# Side-chain replacements in a minibinder against a phage connector protein

The target is the phage gp6-like head-tail connector protein from Microbulbifer.

Target sequence: MIFDLALVKKQLIVDHSEEDEYIQSLCIAAEQAFNNYCSRTLFATDADLSGAPENAVLLTESIQLGAMVLVGSWYENREGGRKLPMPTRLLWDPYRWLNV

Starting minibinder: RSREEVRAAFLADKDEVIAEAEEIIAADPSKVEEARRLGESLVRQWERSIGILRYYAESGSEEIRRFARIIIPVVKPTIAELRAEIERLA

Modelled complex:
Amino acid sequence: MIFDLALVKKQLIVDHSEEDEYIQSLCIAAEQAFNNYCSRTLFATDADLSGAPENAVLLTESIQLGAMVLVGSWYENREGGRKLPMPTRLLWDPYRWLNV
Amino acid sequence: RSREEVRAAFLADKDEVIAEAEEIIAADPSKVEEARRLGESLVRQWERSIGILRYYAESGSEEIRRFARIIIPVVKPTIAELRAEIERLA
């Protein structure tokens, strides 16, 4: 899991463990959402890049903040927003892979 | 991104959601509360985003702090505009 569960819980102001599996599932979905939106393959550290695909990108503070906003949106609104939050899109747009 | 570009992005996001809500009502006038809930969902999303961004306005890198400090003052008055439009749905 690329995004840190403890950090995410801190930002959601969740101090119990009853929803850890649910929040983990949101973090995994956020990784998939980033990869799909940007056409990238996200990695946590450069040690993971051995044999990585051409579209690989390392986790940055901007990518993580965009994911935090996204997970927060899903956690607050369980009925499901269909679009990425505007702050997430603004933070992630620079990482979008340009098709050649 | 300038403050003006950010505001335009959030207003476009709002306008799209309000248009969807109006289409729901146009298709079935008895669904006004369902249409309002669509708009209220965006309000909650924006409010949660502000909460997260406030933390990063204090503790992020210089670039992240700058981003948060542009977004927060833009989103707050835009929430008021969105709430007013939700109330006018009928």
């Amino acid at each position: 899991m690329i995004f840190d569960l403890a950090l995410v819980k801190k930002q959601l102001i969740v101090d119990h463990s009853e929803e850890d599996e649910y929040i983990q599932s949101l973090c995994i979905a956020a990784e998939q959402a980033f990869n799909n939106y940007c056409s990238r393959t996200l990695f946590a550290t450069d040690a993971d890049l051995s044999g990585a695909p051409e579209n690989a990108v390392l986790l940055t503070e901007s990518i993580q903040l965009g994911a935090m906003v996204l997970v927060g949106s899903w956690y607050e609104n369980r009925e499901g927003g269909r679009k990425l939050p505007m702050p997430t899109r603004l933070l992630w747009d620079p990482y979008r892979w340009l098709n050649v | 991104r300038s403050r003006e570009e950010v505001r335009a992005a959030f207003l476009a996001d709002k306008d799209e959601v309000i248009a969807e809500a109006e289409e729901i009502i146009a298709a079935d006038p008895s669904k006004v509360e369902e249409a309002r809930r669509l708009g209220e969902s965006l309000v909650r999303q924006w409010e949660r985003s502000i909460g997260i961004l406030r933390y990063y306005a204090e503790s992020g890198s210089e670039e992240i702090r700058r981003f948060a400090r542009i977004i927060i003052p833009v989103v707050k008055p835009t929430i008021a505009e969105l709430r007013a439009e939700i109330e006018r749905l009928a």

All structures and binding outcomes here are computational predictions, not measurements.

## Y56->F + S61->R

As a result of Y56->F + S61->R, predicted affinity falls. F56 keeps target L65 but exchanges Q11 for M68, while R61 trades a hydrogen bond to target E61 for a salt bridge. The new charge pair may not repay what is lost at Q11. The starting design remains the current lead.

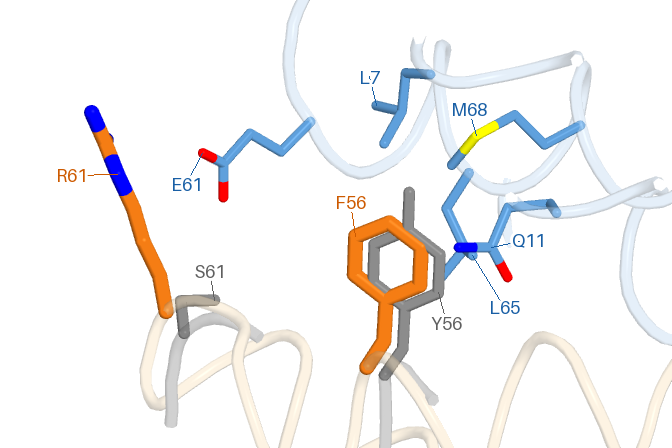
Y56->F + S61->R near target Q11, E61, L65 and M68, with old side chains gray, new ones orange and target residues blue. Throughout, dashed lines are the polar contacts of just the one model drawn; only those that persist from model to model count as bonds in the text.

## A9->V + E16->Q

The predicted change in binding for A9->V + E16->Q is a decrease. In the binder's first helix, valine meets target M86 as alanine does. Neutral Q16 offers target K83 a hydrogen bond in place of a salt bridge, so lost charge attraction is a plausible cost.

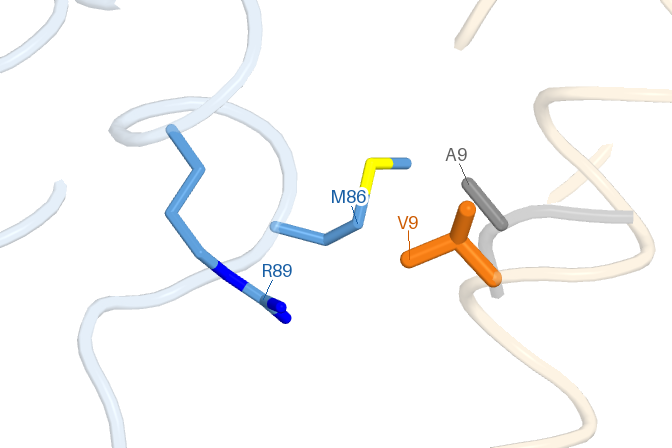
A9->V beside target M86 and R89.

## I52->W + Y55->L

Mutant I52->W + Y55->L, modelled against the target, shows a loss in affinity. On the second helix, W52 retains target M68 and V69, reaches L65 and hydrogen-bonds to Q11, but L55 only grazes Q11, where tyrosine rested. Either tryptophan's bulk or the missing tyrosine could outweigh the added contacts.

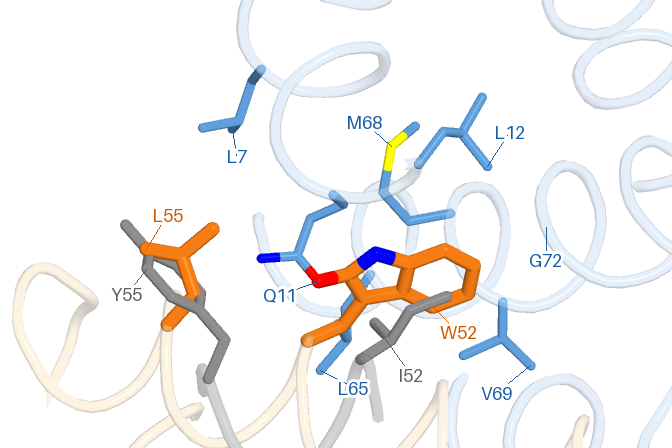
I52->W + Y55->L among target Q11, L65, M68 and V69.

## E16->D + I52->A

E16->D + I52->A yields a binder expected to grip less firmly than the current lead. D16 preserves the salt bridge to target K83, whereas alanine gives up isoleucine's close fit against target M68 and V69. Poorer coverage of this hydrophobic patch seems the likelier cause.

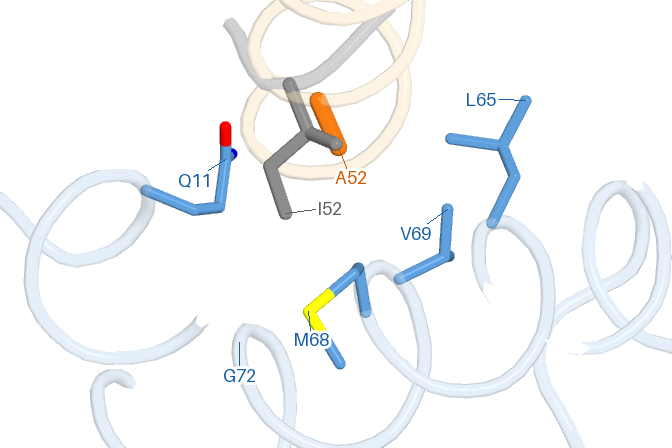
I52->A facing target L65, M68 and V69.

## L53->V + F67->Q

L53->V + F67->Q leaves the predicted hold on the target looser. The shorter V53 scarcely reaches target L65, and polar Q67, on the third helix, keeps target L91 but loses L90. Both replacements take nonpolar surface away from target leucines, so either may contribute.

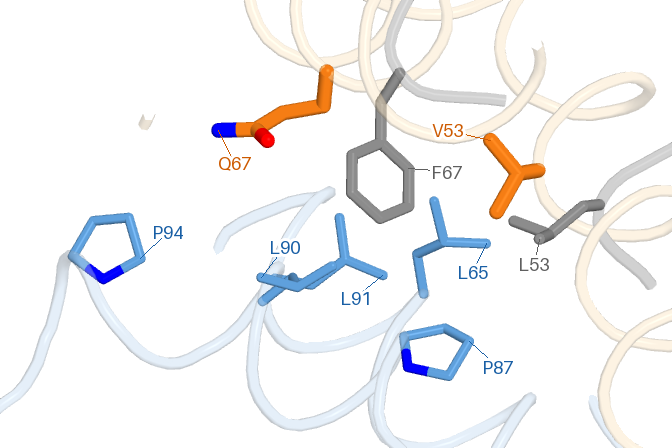
L53->V + F67->Q near target L65, L90 and L91.

## S49->W + I52->V

With S49->W + I52->V, computed affinity drops sharply. W49 lies against target V69 and P87, which serine only brushes, but V52 meets L65 instead of M68 and V69. Binder Q45 also loses target S73 and P85, suggesting that the large ring disturbs its neighbours.

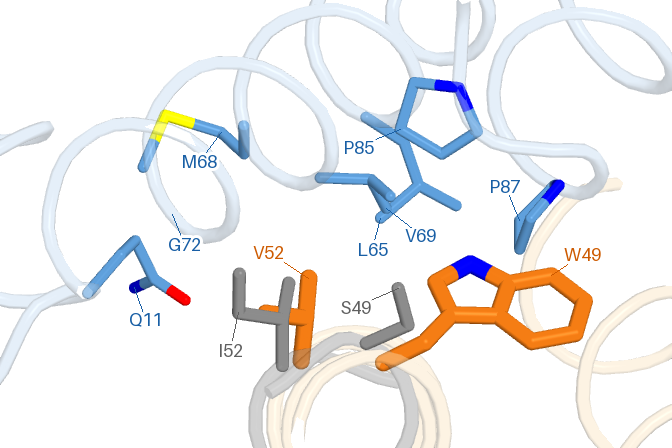
S49->W + I52->V among target L65, M68, V69 and P87.

## E16->R + I52->S

For E16->R + I52->S, the modelled change in binding is a large decrease. R16 puts positive charge beside target K83 and R89, turning attraction into likely repulsion. S52 hydrogen-bonds to target Q11 but abandons M68 and V69, so charge matching and hydrophobic packing appear to suffer together.

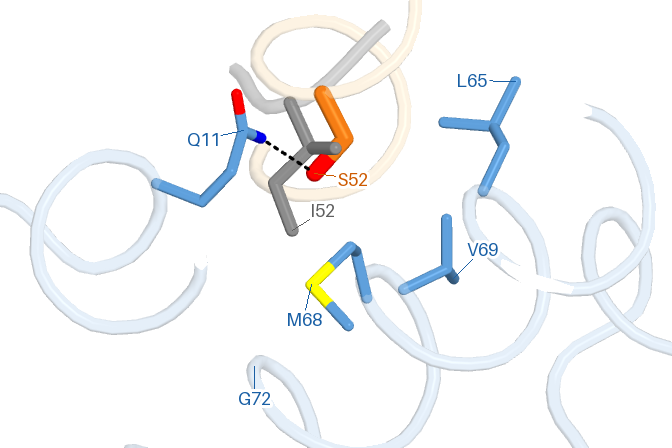
I52->S near target Q11, M68 and V69.

## S41->N + L53->G

Assessed against the target, S41->N + L53->G shows a loss in predicted affinity. Binder position 41 stays at the fringe of target N77, while G53 loses target L65. Glycine removes a hydrophobic side chain and may also destabilize the helix, making it the stronger suspect.

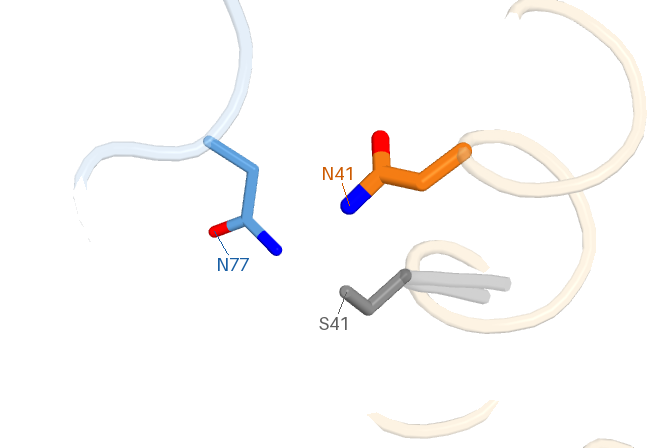
S41->N beside target N77.

## D13->E + F67->L

D13->E + F67->L gives a binder predicted to grip less firmly. E13 keeps the salt bridge to target R89 but not K83, and L67 loses target L90 and hardly reaches L91. Both replacements preserve chemical character, which suggests that length and shape matter too.

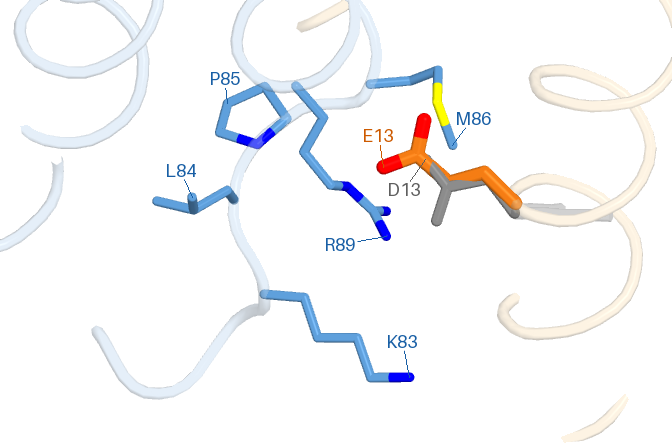
D13->E near target K83, M86 and R89.

## S30->G + F67->E

S30->G + F67->E leaves the modelled hold looser than the current lead's. Binder loop position 30 has no lasting target contact in either form. E67 retains target L91 but loses L90, and a carboxylate is probably a poor partner for these leucines.

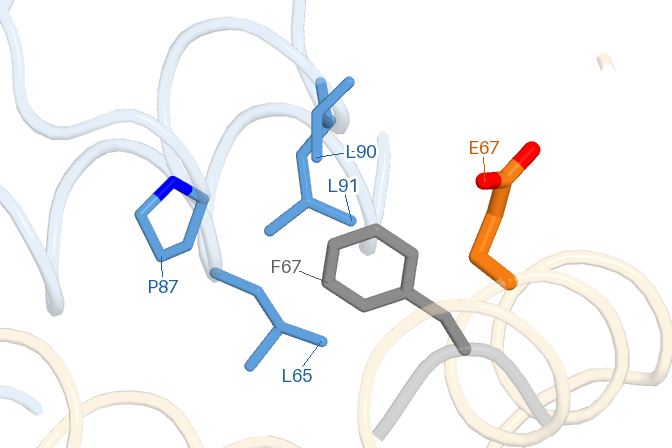
F67->E facing target L90 and L91.

## F10->I + F67->A

As a result of F10->I + F67->A, much of the predicted affinity is lost. I10 keeps target M86 but not P87, and A67 has only a glancing contact with target L91. Removing both rings probably leaves this hydrophobic stretch poorly covered.

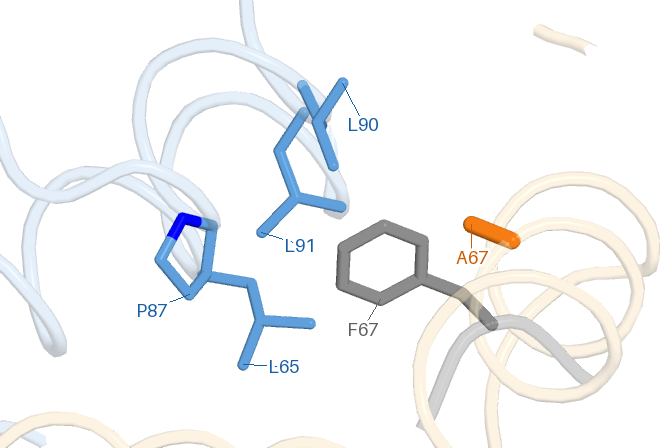
F67->A near target P87, L90 and L91.

## F10->L + I64->H

The computed effect of F10->L + I64->H is a decrease in binding. L10 stays on target M86 but loses P87. H64 hydrogen-bonds to the target backbone at E61 and S62 and still meets L65. Those bonds may not offset the lost ring or the added polarity beside a leucine.

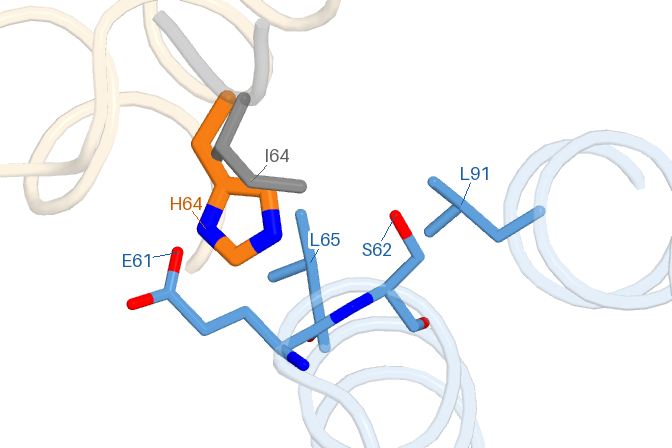
I64->H beside target E61, S62 and L65.

## F10->L + D13->E

Mutant F10->L + D13->E, modelled with the target, loses affinity. L10 again misses target P87, and this time E13 disengages altogether, giving up target K83, R89 and M86. The shorter aspartate appears better placed for these basic residues, although neither replacement is tested alone.

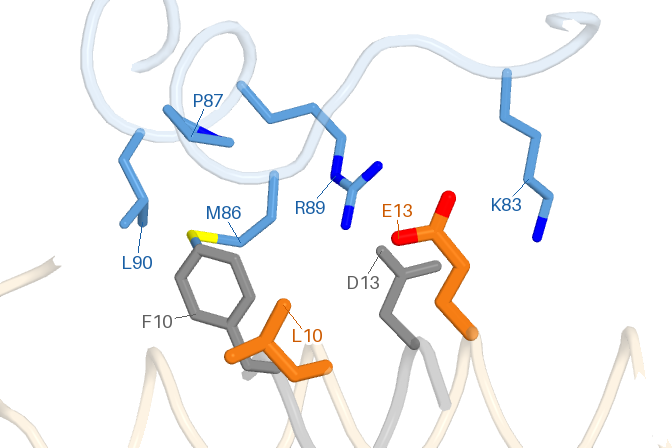
F10->L + D13->E among target K83, M86, P87 and R89.

## F10->I + I71->L

F10->I + I71->L yields a binder predicted to grip more firmly, and it becomes the current lead. I10 keeps target M86 and releases P87, but L71 now covers that proline from the third helix, whereas I71 only skimmed target L90. Binder R48 also gains a hydrogen bond to the backbone of target L12. The handover at P87 may explain why losing F10 is tolerated here, though the gain belongs to the pair.

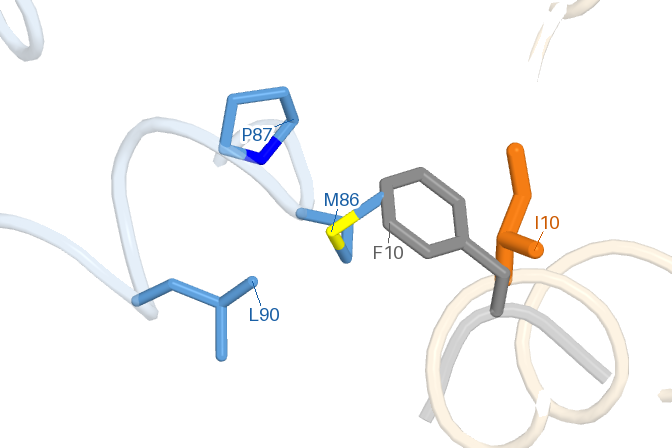
F10->I near target M86, P87 and L90.

## R44->P + I52->T

R44->P + I52->T leaves the expected hold far looser than the current lead's. P44 loses arginine's hydrogen bond to target N77, and proline may distort the second helix. T52 keeps target M68 and V69 and hydrogen-bonds to Q11, but offers less nonpolar surface than isoleucine.

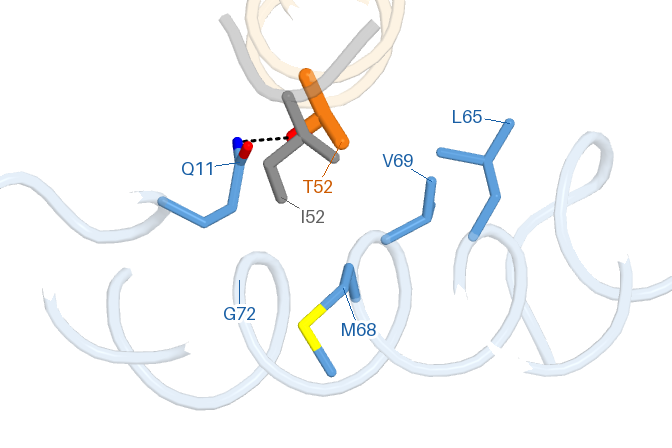
I52->T facing target Q11, M68 and V69.

## R48->S + I64->R

Following R48->S + I64->R, predicted affinity declines. S48 hydrogen-bonds to the target backbone at G72 and S73, but forfeits the E76 salt bridge and the bond to L12. R64 loses target S62 and brings a charge near L65. Either change could account for the decline.

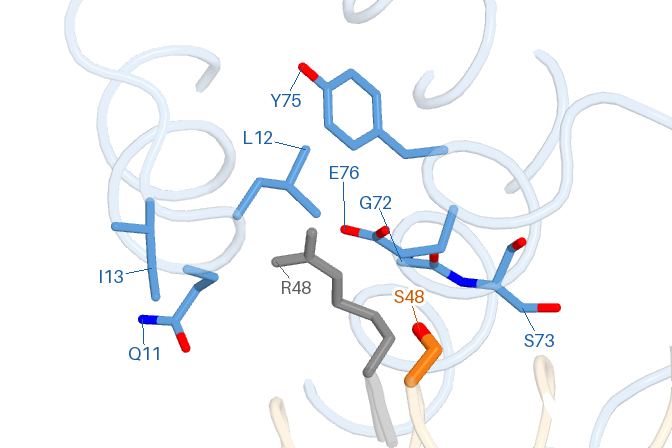
R48->S among target L12, G72, S73 and E76.

## S2->L + P77->L

The predicted change in binding for S2->L + P77->L is an increase, and both replacements join the current lead. Neither binder position makes a lasting target contact before or after, and the contact shifts elsewhere do not explain the gain. Leucine favors helices, so replacing proline may steady the third helix.

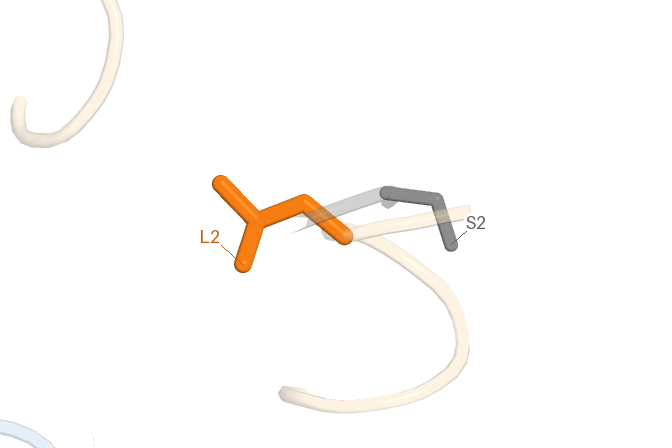
S2->L, with no target residue close enough to be drawn.

## F67->K + V75->L

Against the target, mutant F67->K + V75->L shows lower computed affinity than the current lead. K67 hydrogen-bonds to target S62 and keeps L91, but loses the ring's contacts with L65 and L90. L75 newly reaches target P87, apparently without making up the difference.

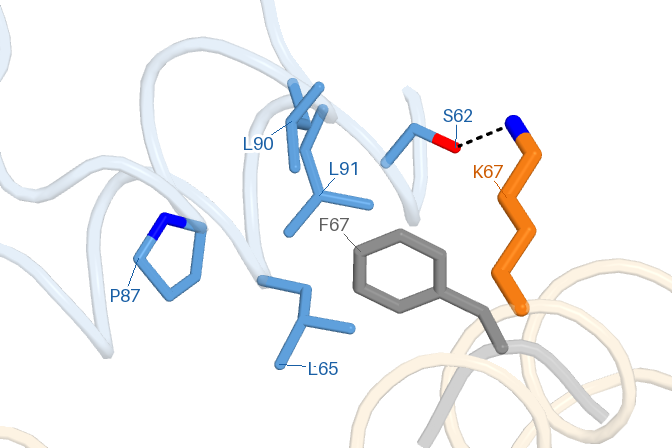
F67->K near target S62, L65, L90 and L91.

## F67->K + E85->D

F67->K + E85->D produces a binder expected to grip far less firmly. K67 again bonds to target S62, but now L65, L90 and L91 all lose their packing with this position. Binder position 85 stays off the interface, so the missing ring is the likelier cause, although aspartate may also weaken the helix.

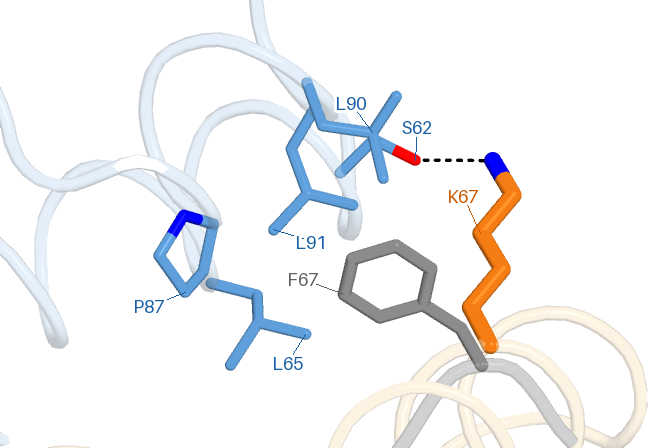
F67->K beside target S62, L65, L90 and L91.

## What the target wants from a binder

The best design overall carries S2->L + F10->I + I71->L + P77->L and is predicted to bind better than the start, with a confidently modelled interface.

Final sequence: RLREEVRAAILADKDEVIAEAEEIIAADPSKVEEARRLGESLVRQWERSIGILRYYAESGSEEIRRFARILIPVVKLTIAELRAEIERLA

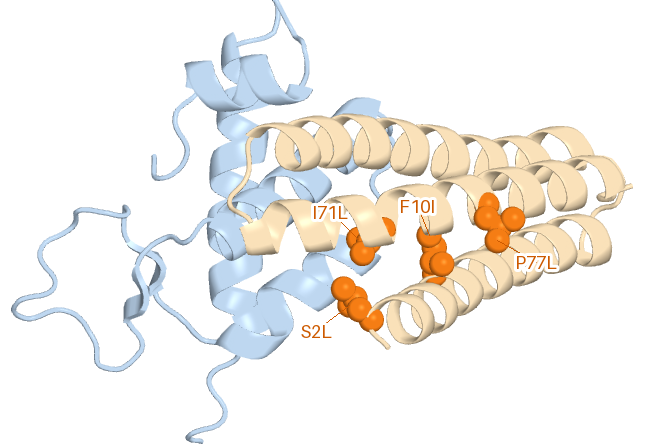
The final complex, with the target pale blue, the binder pale orange and the side chains that differ from the start as orange spheres.

The predictions favor a closely fitted hydrophobic centre: binder I52 on target M68 and V69, binder L53 and I64 on target L65, and an aromatic F67 spanning target L65, L90 and L91. Alongside it, aliphatic binder residues I10 and L71 cover target M86 and P87, while binder tyrosines Y55 and Y56 meet target Q11.

Around this centre, the predictions favor matched charges and hydrogen bonds. Acidic binder residues D13 and E16 face the target's basic patch at K83 and R89, binder R48 pairs with target E76, and binder Q45 and S41 bond to target S73 and N77, respectively.

They disfavor mutants that shrink the central side chains or make them polar, crowd binder position 49 or 52 with tryptophan, remove the acid at 16, or put glycine or proline into the second helix. Because every mutant pairs replacements, these preferences are inferences, but a new hydrogen bond repeatedly fails to rescue predicted affinity when hydrophobic packing is lost.